Mutants of a nanobody against a DUF1127 domain-containing protein from Paracoccaceae

The target is a DUF1127 domain-containing protein from Paracoccaceae, possibly one domain of a longer chain: MAYISSHRTNGNVADLLAKVVATVKDALHRRTVYTRTLRELQSLNDRELNDLGMSRASLRHIAHEAAYGL

The binder is a nanobody, numbered here sequentially along the chain shown rather than by an antibody scheme, and its starting sequence was: QVQLQESGGGLVQAGGSLRLSCAASGNLDGMLNMGWYRQAPGKEREFVASIQRSGSTKYADSVKGRFTISRDNAKNTVYLQMNSLKPEDTAVYYCAVDKIDLYLPGGLQRYWGQGTQVTVSS

Computed backbone of the complex, before any changes:
Amino acid sequence: MAYISSHRTNGNVADLLAKVVATVKDALHRRTVYTRTLRELQSLNDRELNDLGMSRASLRHIAHEAAYGL
Amino acid sequence: QVQLQESGGGLVQAGGSLRLSCAASGNLDGMLNMGWYRQAPGKEREFVASIQRSGSTKYADSVKGRFTISRDNAKNTVYLQMNSLKPEDTAVYYCAVDKIDLYLPGGLQRYWGQGTQVTVSS
Repeated sequence: MAYISSHRTNGNVADLLAKVVATVKDALHRRTVYTRTLRELQSLNDRELNDLGMSRASLRHIAHEAAYGL
Repeated sequence: QVQLQESGGGLVQAGGSLRLSCAASGNLDGMLNMGWYRQAPGKEREFVASIQRSGSTKYADSVKGRFTISRDNAKNTVYLQMNSLKPEDTAVYYCAVDKIDLYLPGGLQRYWGQGTQVTVSS
């Protein structure tokens, strides 16, 4: 049997670590999208929200949709 | 970073119909809604209709019952079906996208298309 198991094992560990890092980065990114979106929308007055076609009651849903999808 | 391509404008007789399209491309992360606005000569640009990602819609009172906004999420394209057109609807129609730009402080941004002329003759 050919010797490459230690490189393949090291490659698998590195691949798993890269996937964990990417997952954490994505989660932090999505949370940032949510909090920034909600903060921006909540800072608008009702006239400004109407110009965007939004209601104040729906702002959390809109921010969640922007960050995580429907 | 967002590009909007509008089409479907033209000349139509009063009582007629037109359908406008607007395709959005580029970085659409953080997109909140798409909408239509219009500007007649010598007037300020005014809201016509908007649609949220959920499908929730809003219309200006002057177009309710005559215009319908819809979208195709797979294509990031919004449509404005304009029925029972009146000479008062004559304007340049602009598509808009509102999004949060994660790289800018306070990052709510609006992007505009180039506009498409709609002319309604009596």

The structures and the binding outcomes described here all came from a structure prediction model; none was measured in a laboratory.

The first mutant carried G107A, in CDR3. In the template, the starting design, Gly107 made only slight contact with the target's Arg36 and Glu40. The mutant scored about level with the template in the prediction, so the template was kept. Ala107 still touched Glu40 lightly but no longer reached Arg36. One added methyl group at the margin of the contact probably changed too little to matter.

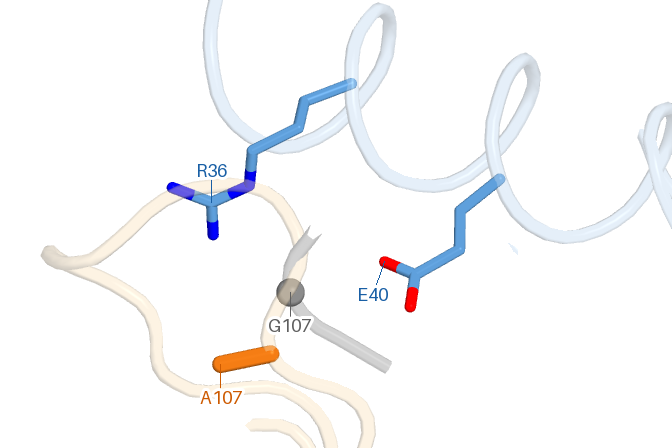
Close-up of G107A, with the old side chain in gray, the new one in orange and the target's Arg36 and Glu40 in blue. Dashes in these pictures mark polar contacts in a single prediction; the text counts only contacts that most of the models share.

The second mutant combined N33D in CDR1 with R53Y in CDR2. The side chain of Asn33 hydrogen-bonded to the backbone of the target's Leu52, while Arg53 lay against Glu65, a residue of opposite charge. The mutant was a poorer predicted binder, and neither mutation was carried forward. The model could not place either new side chain reliably. Asp33 brought a negative charge close to the target's Asp51 and Leu52, which may have hurt, but the two mutations were never separated and the loss cannot be assigned to one of them.

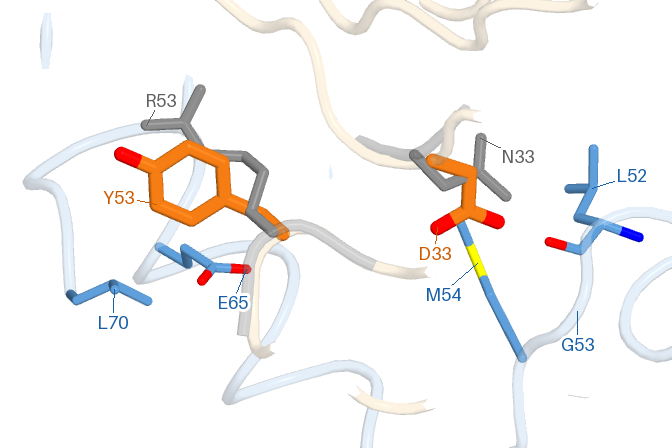
Close-up of N33D and R53Y, laid onto the earlier design's pose, near the target's Leu52, Gly53, Met54, Glu65 and Leu70.

The next mutant paired L32V in CDR1 with G107K in CDR3. Leu32 sat among Thr37, Leu41, Met54 and Ile62 of the target, a largely apolar pocket, and Gly107 was the lightly touching residue already described. The prediction showed no real difference from the template, which stayed in place. Neither new side chain had a dependable position. Valine is smaller than leucine but just as apolar, which may be why the pocket accepted it, though an effect of Lys107 could have masked a small cost.

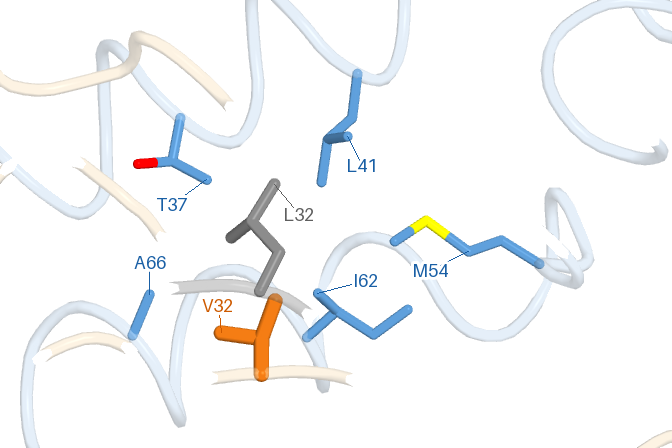
Close-up of L32V, one of the pair's two mutations, with the target's Thr37, Leu41, Met54, Ile62 and Ala66.

D101P and P105F, both in CDR3, were tested together. Asp101 and Pro105 each made slight contact with the target's Arg36. By the score this mutant was neither superior nor inferior, and the template did not change. The backbone of residue 101 now hydrogen-bonded to Arg36, while Phe105 found no steady contact. Elsewhere, Leu108 gained a backbone hydrogen bond to Glu40 and contact with Leu52, and Leu102 lost its backbone hydrogen bond to Arg36. These gains and losses may simply have offset one another.

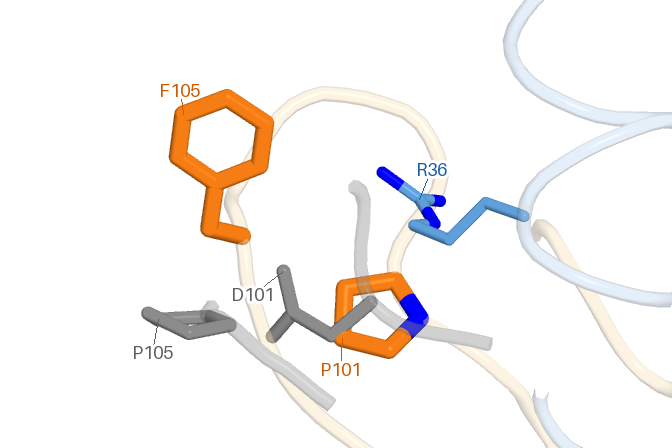
Close-up of D101P and P105F beside the target's Arg36.

L32W put a much larger aromatic side chain at position 32, where Leu32 contacted Thr37, Leu41, Met54 and Ile62. This mutant came out behind in the prediction, and the template kept its leucine. Trp32 had no trustworthy placement. Since the smaller valine had been tolerated in a pair, the likeliest problem is bulk: tryptophan is apolar enough for this pocket but probably too big for it.

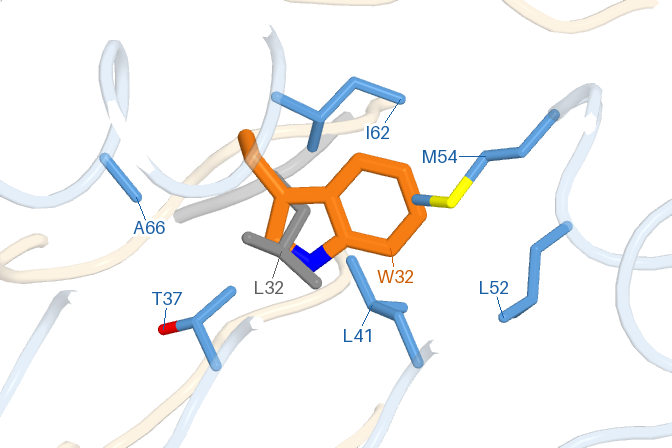
Close-up of L32W, laid onto the earlier design's pose, with the target's Thr37, Leu41, Leu52, Met54, Ile62 and Ala66.

S54A removed a hydroxyl group from CDR2. Ser54 made light contact with the target's His61, Glu65 and Leu70. The mutant scored the same as the template, near enough, and was not adopted. The position of Ala54 was uncertain. In this template the serine hydroxyl was making no hydrogen bond to the target, so there was probably little to lose.

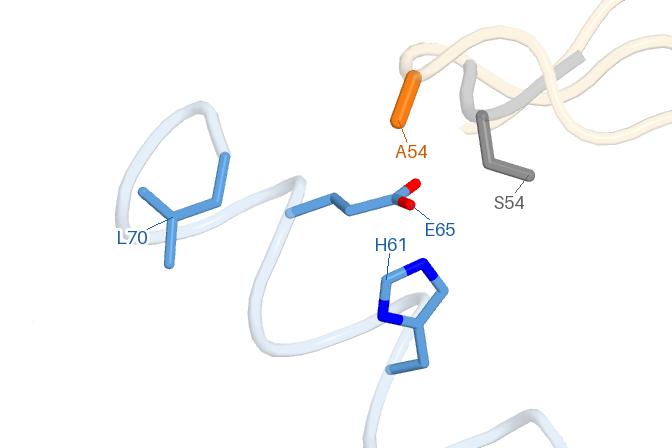
Close-up of S54A near the target's His61, Glu65 and Leu70.

I100V and D101W were introduced together in CDR3. Ile100 lay against the target's Thr37 and Glu40, and Asp101 just reached Arg36. The pair was expected to bind about as well as the template, and the template stood. Neither residue was placed with confidence. Valine differs from isoleucine by a single methylene group, so a small effect there is plausible, and position 101 had already accepted proline in a pair.

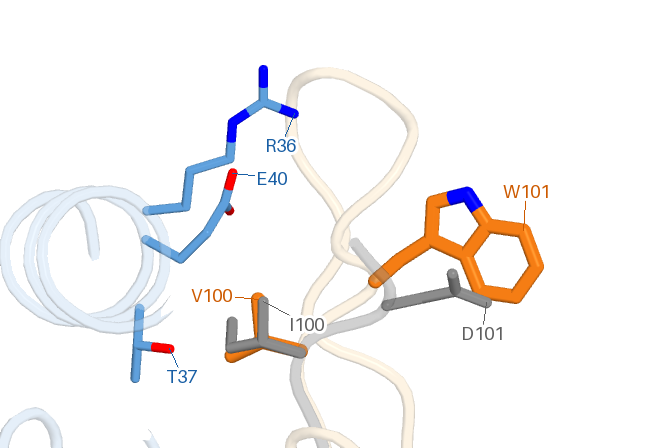
Close-up of I100V and D101W with the target's Arg36, Thr37 and Glu40.

S54V returned to CDR2, where Ser54 still only grazed His61, Glu65 and Leu70. The outcome was again close to level, and serine was retained. Val54 had no settled position. A somewhat larger apolar side chain brought no clear benefit, perhaps because its surroundings include the charged Glu65 as well as Leu70.

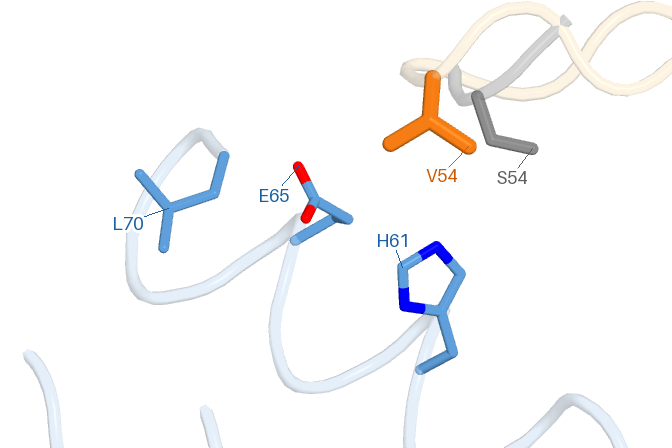
Close-up of S54V with the target's His61, Glu65 and Leu70.

The pair L108F and R110T altered the end of CDR3. Leu108 lay against the target's Glu40, and Arg110 made slight contact with Asp51 and Leu52. This mutant was on a par with the template in the prediction, which remained unchanged. The model was unsure of both new residues. Phenylalanine keeps position 108 apolar, and threonine removes the charge at 110 without reversing it; either change may be mild, although opposing effects could also have cancelled.

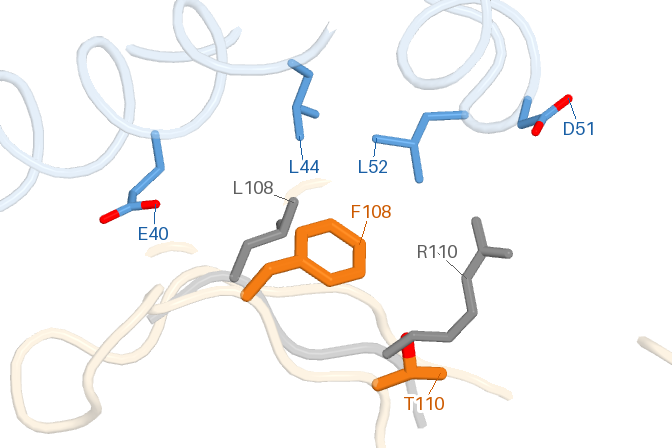
Close-up of L108F and R110T with the target's Glu40, Leu44, Asp51 and Leu52.

S54N was combined with L104I. Ser54 had its light contacts with His61, Glu65 and Leu70, and the backbone of Leu104 hydrogen-bonded to Arg36. The computed result was much the same as the template's, and neither mutation was kept. Both new residues were poorly defined. Leucine and isoleucine are alike in size and polarity, so L104I was a gentle change, and a larger polar group at 54 brought no visible advantage.

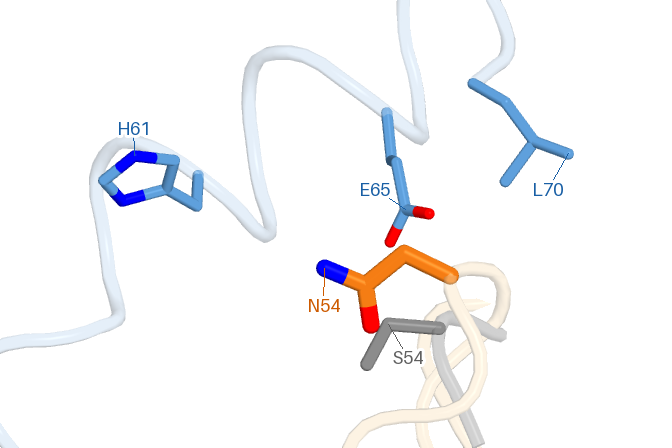
Close-up of S54N, one of the pair's two mutations, with the target's His61, Glu65 and Leu70.

Q52I replaced a polar CDR2 residue with an apolar one. The side chain of Gln52 hydrogen-bonded to the backbone of the target's Gly53 and also rested on Ile62. The mutant was a better predicted binder, and it became the new template. Ile52 kept the contact with Ile62 but gave up the hydrogen bond. Ser54 now hydrogen-bonded to His61, and Lys58 contacted Met54. A branched apolar side chain probably suits Ile62 better than an amide does, enough to outweigh the lost bond.

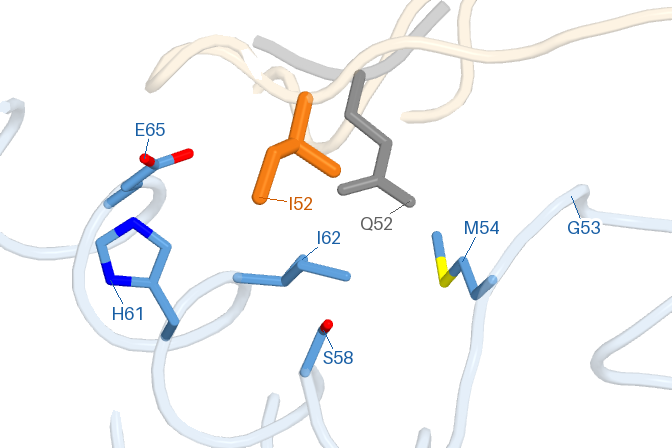
Close-up of Q52I with the target's Gly53, Met54, Ser58, His61, Ile62 and Glu65.

With Ile52 in the template, L108Y was tried in CDR3. Leu108 now lay against the target's Leu41 and Leu52. The mutant scored below the template and was dropped. Tyr108 could not be placed reliably. Phenylalanine had been tolerated here, albeit in a pair and in the earlier template, so an aromatic ring alone does not readily explain the loss; the added polar hydroxyl beside two leucines may.

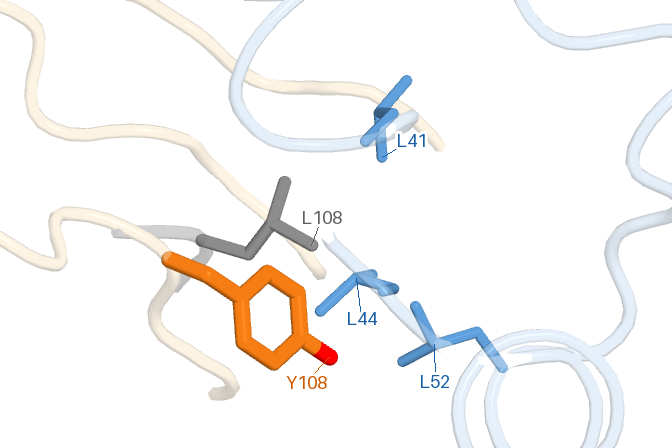
Close-up of L108Y with the target's Leu41, Leu44 and Leu52.

R110E reversed a charge in CDR3. The side chain of Arg110 hydrogen-bonded to the backbone of Asp51 and lay along Leu52. The mutant was expected to be a far weaker binder, and arginine stayed. Glu110 had no credible position. Glutamate would bring a negative charge up to the negative Asp51, and repulsion is the likely cause. This fits the earlier pair with Thr110, which lost the positive charge but added no negative one.

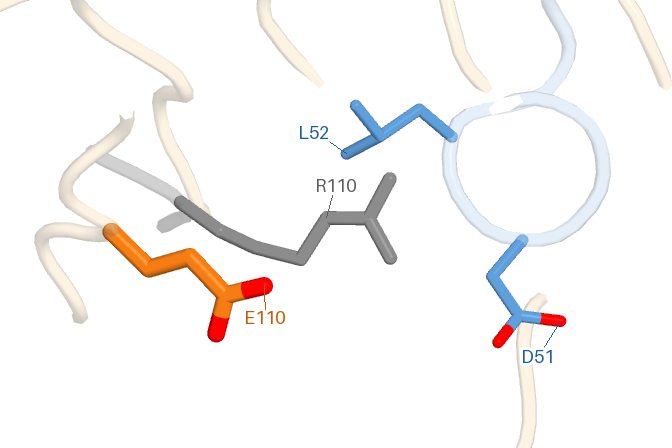
Close-up of R110E with the target's Asp51 and Leu52.

D101A was tested alone. In this template the backbone of Asp101 hydrogen-bonded to the target's Arg36. The mutant matched the template closely by the score and was not carried forward. Ala101 retained only slight contact with Arg36. The hydrogen bond apparently contributed little to the predicted binding, in keeping with the two earlier pairs that changed this residue.

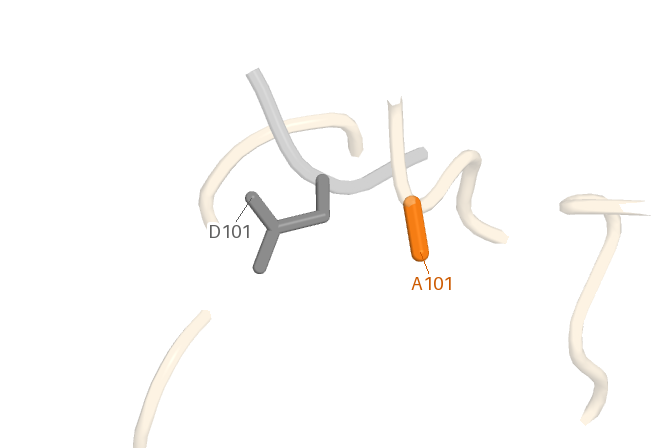
Close-up of D101A, where no target residue is close enough to be drawn.

L32M and S54R came together. Leu32 contacted Met54 and Ile62 in this template. Ser54 was better engaged than at the start: its side chain hydrogen-bonded to His61 and Glu65, it lay against His61, and its backbone hydrogen-bonded to Glu65. The mutant was inferior by the score, and both original residues were kept. Neither replacement had a reliable pose. The contacts do not show which mutation was responsible, or why.

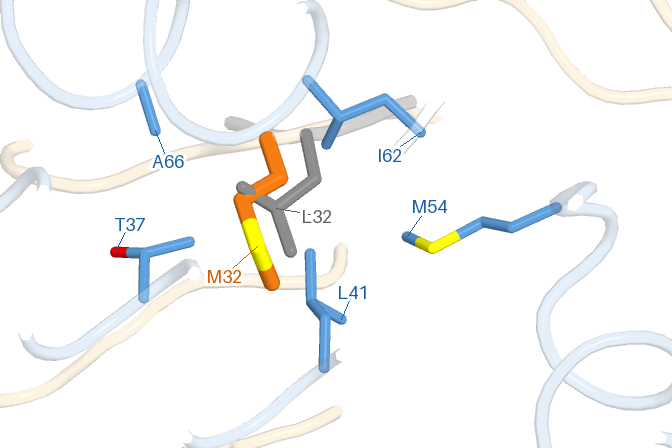
Close-up of L32M, one of the pair's two mutations, with the target's Thr37, Leu41, Met54, Ile62 and Ala66.

D98V exchanged a charged CDR3 residue for a small apolar one. Asp98 made slight contact with the target's Leu52. The mutant came out far ahead in the prediction and became the template. Val98 lay against both Leu52 and Met54. Leu32 gained contact with Leu41 and Leu108 with Glu40, while Lys58 lost a hydrogen bond to the backbone of Met54. The probable reason is that an apolar side chain suits Leu52 and Met54, whereas a negative charge does not.

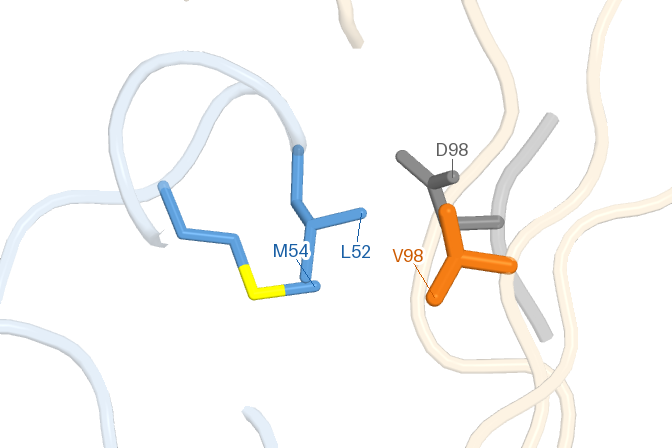
Close-up of D98V with the target's Leu52 and Met54.

R53L was then made in the template carrying Ile52 and Val98. The backbone of Arg53 hydrogen-bonded to Glu65, and the residue lay against Glu65 and Leu70. No meaningful change was predicted, and arginine stayed for the time being. Leu53 kept the backbone hydrogen bond and the contact with Glu65 but lost Leu70. Since the bond does not depend on the side chain, its survival may help explain the even result.

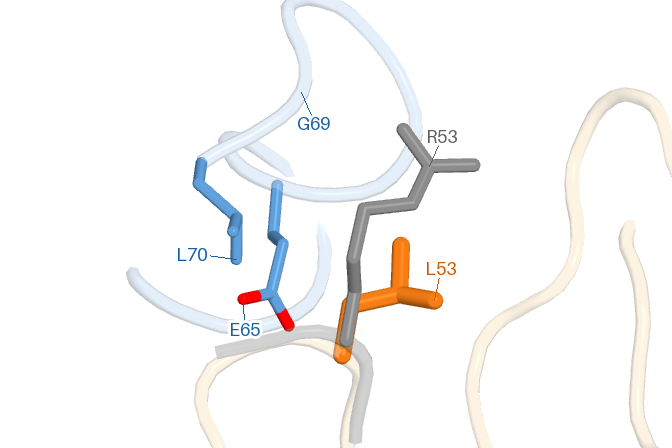
Close-up of R53L with the target's Glu65, Gly69 and Leu70.

L32K placed a positive charge in the CDR1 pocket, where Leu32 contacted Thr37, Leu41, Met54 and Ile62. By the score the mutant was greatly inferior, and the template was unchanged. Lys32 could not be positioned with any confidence. Burying a charged amine among mostly apolar side chains is normally costly, and that is the likely explanation.

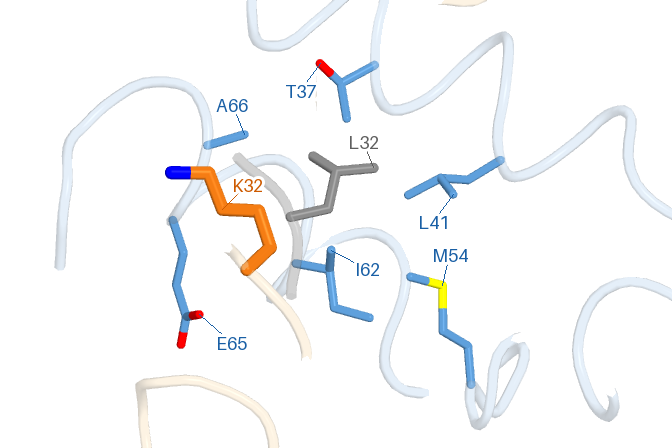
Close-up of L32K with the target's Thr37, Leu41, Met54, Ile62, Glu65 and Ala66.

G30N in CDR1 was combined with R53L in CDR2. Gly30 only skimmed the target's Val33 and Ala66, and Arg53 had the contacts just described. The mutant was expected to be a stronger binder than the template, and both mutations were adopted. The side chain of Asn30 hydrogen-bonded to the backbone of Ala66 and lay against Val33. Leu53 kept its backbone bond to Glu65 and contacted Gly69 and Leu70. Leu32 gained Ala66, while Val98 lost Leu52 and Ile100 lost Glu40. Because R53L alone had made no difference, Asn30 probably supplied much of the gain, though the two may work together.

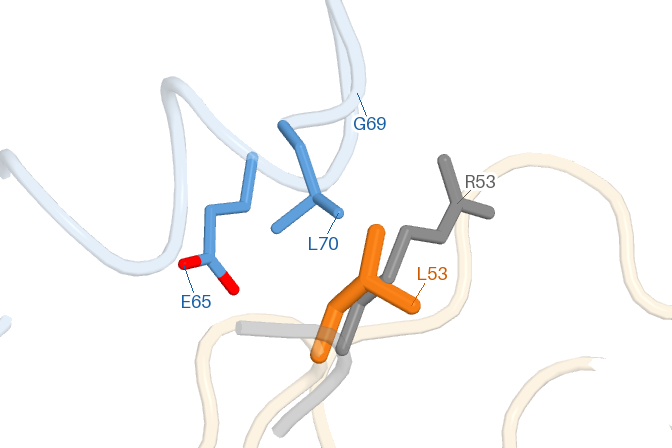
Close-up of R53L, one of the pair's two mutations, with the target's Glu65, Gly69 and Leu70.

That mutant was the best design overall, with G30N, Q52I, R53L and D98V relative to the start. It was predicted to be a far stronger binder than the starting design, and the model placed its interface with confidence. Its sequence was: QVQLQESGGGLVQAGGSLRLSCAASGNLDNMLNMGWYRQAPGKEREFVASIILSGSTKYADSVKGRFTISRDNAKNTVYLQMNSLKPEDTAVYYCAVVKIDLYLPGGLQRYWGQGTQVTVSS

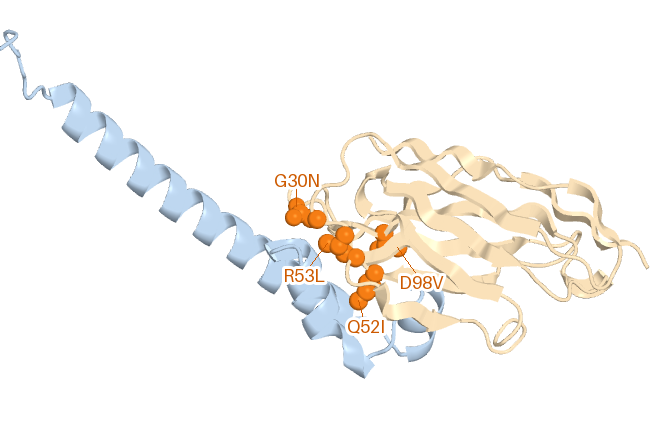
The whole final complex, with the target in pale blue, the binder in pale orange and the side chains that differ from the start as orange spheres.

Taken together, the predictions favor a binder that sets apolar side chains against the target's Leu41, Leu52, Met54 and Ile62 and surrounds them with a few well-placed polar contacts. Position 32 is central. It favors a mid-sized apolar residue: leucine served best, valine was tolerated in a pair, tryptophan was probably too large, and lysine was strongly disfavored. Methionine lost only alongside S54R, so it remains unresolved. Position 52 favors isoleucine over glutamine, and position 98 strongly favors valine over aspartate. Position 108 should stay apolar; leucine is the safe choice and tyrosine is best avoided.

Around the target's Asp51, a positive side chain is the natural partner. Arg110 formed a salt bridge with it in the final design, and glutamate there is the clearest thing to avoid; threonine passed only in a pair, so the value of the arginine itself is less certain. Asn33 hydrogen-bonded to the backbone of Leu52 and is worth keeping, although its one replacement was tested together with another. Asn30 appears useful for reaching Val33 and Ala66, with the reservation that it arrived with Leu53. Position 53 accepts arginine or leucine, as its backbone bond to Glu65 persists with either.

Other positions offer more freedom. Residue 101 accepted every replacement tried, and residue 107 tolerated alanine alone and lysine in a pair. At position 54, alanine and valine made little difference in the starting design, but serine later gained hydrogen bonds to His61 and Glu65, so those results may not carry over to the final one. Lys58 and Leu102 also touch the target in the final design but were never varied, so their importance is still an open question.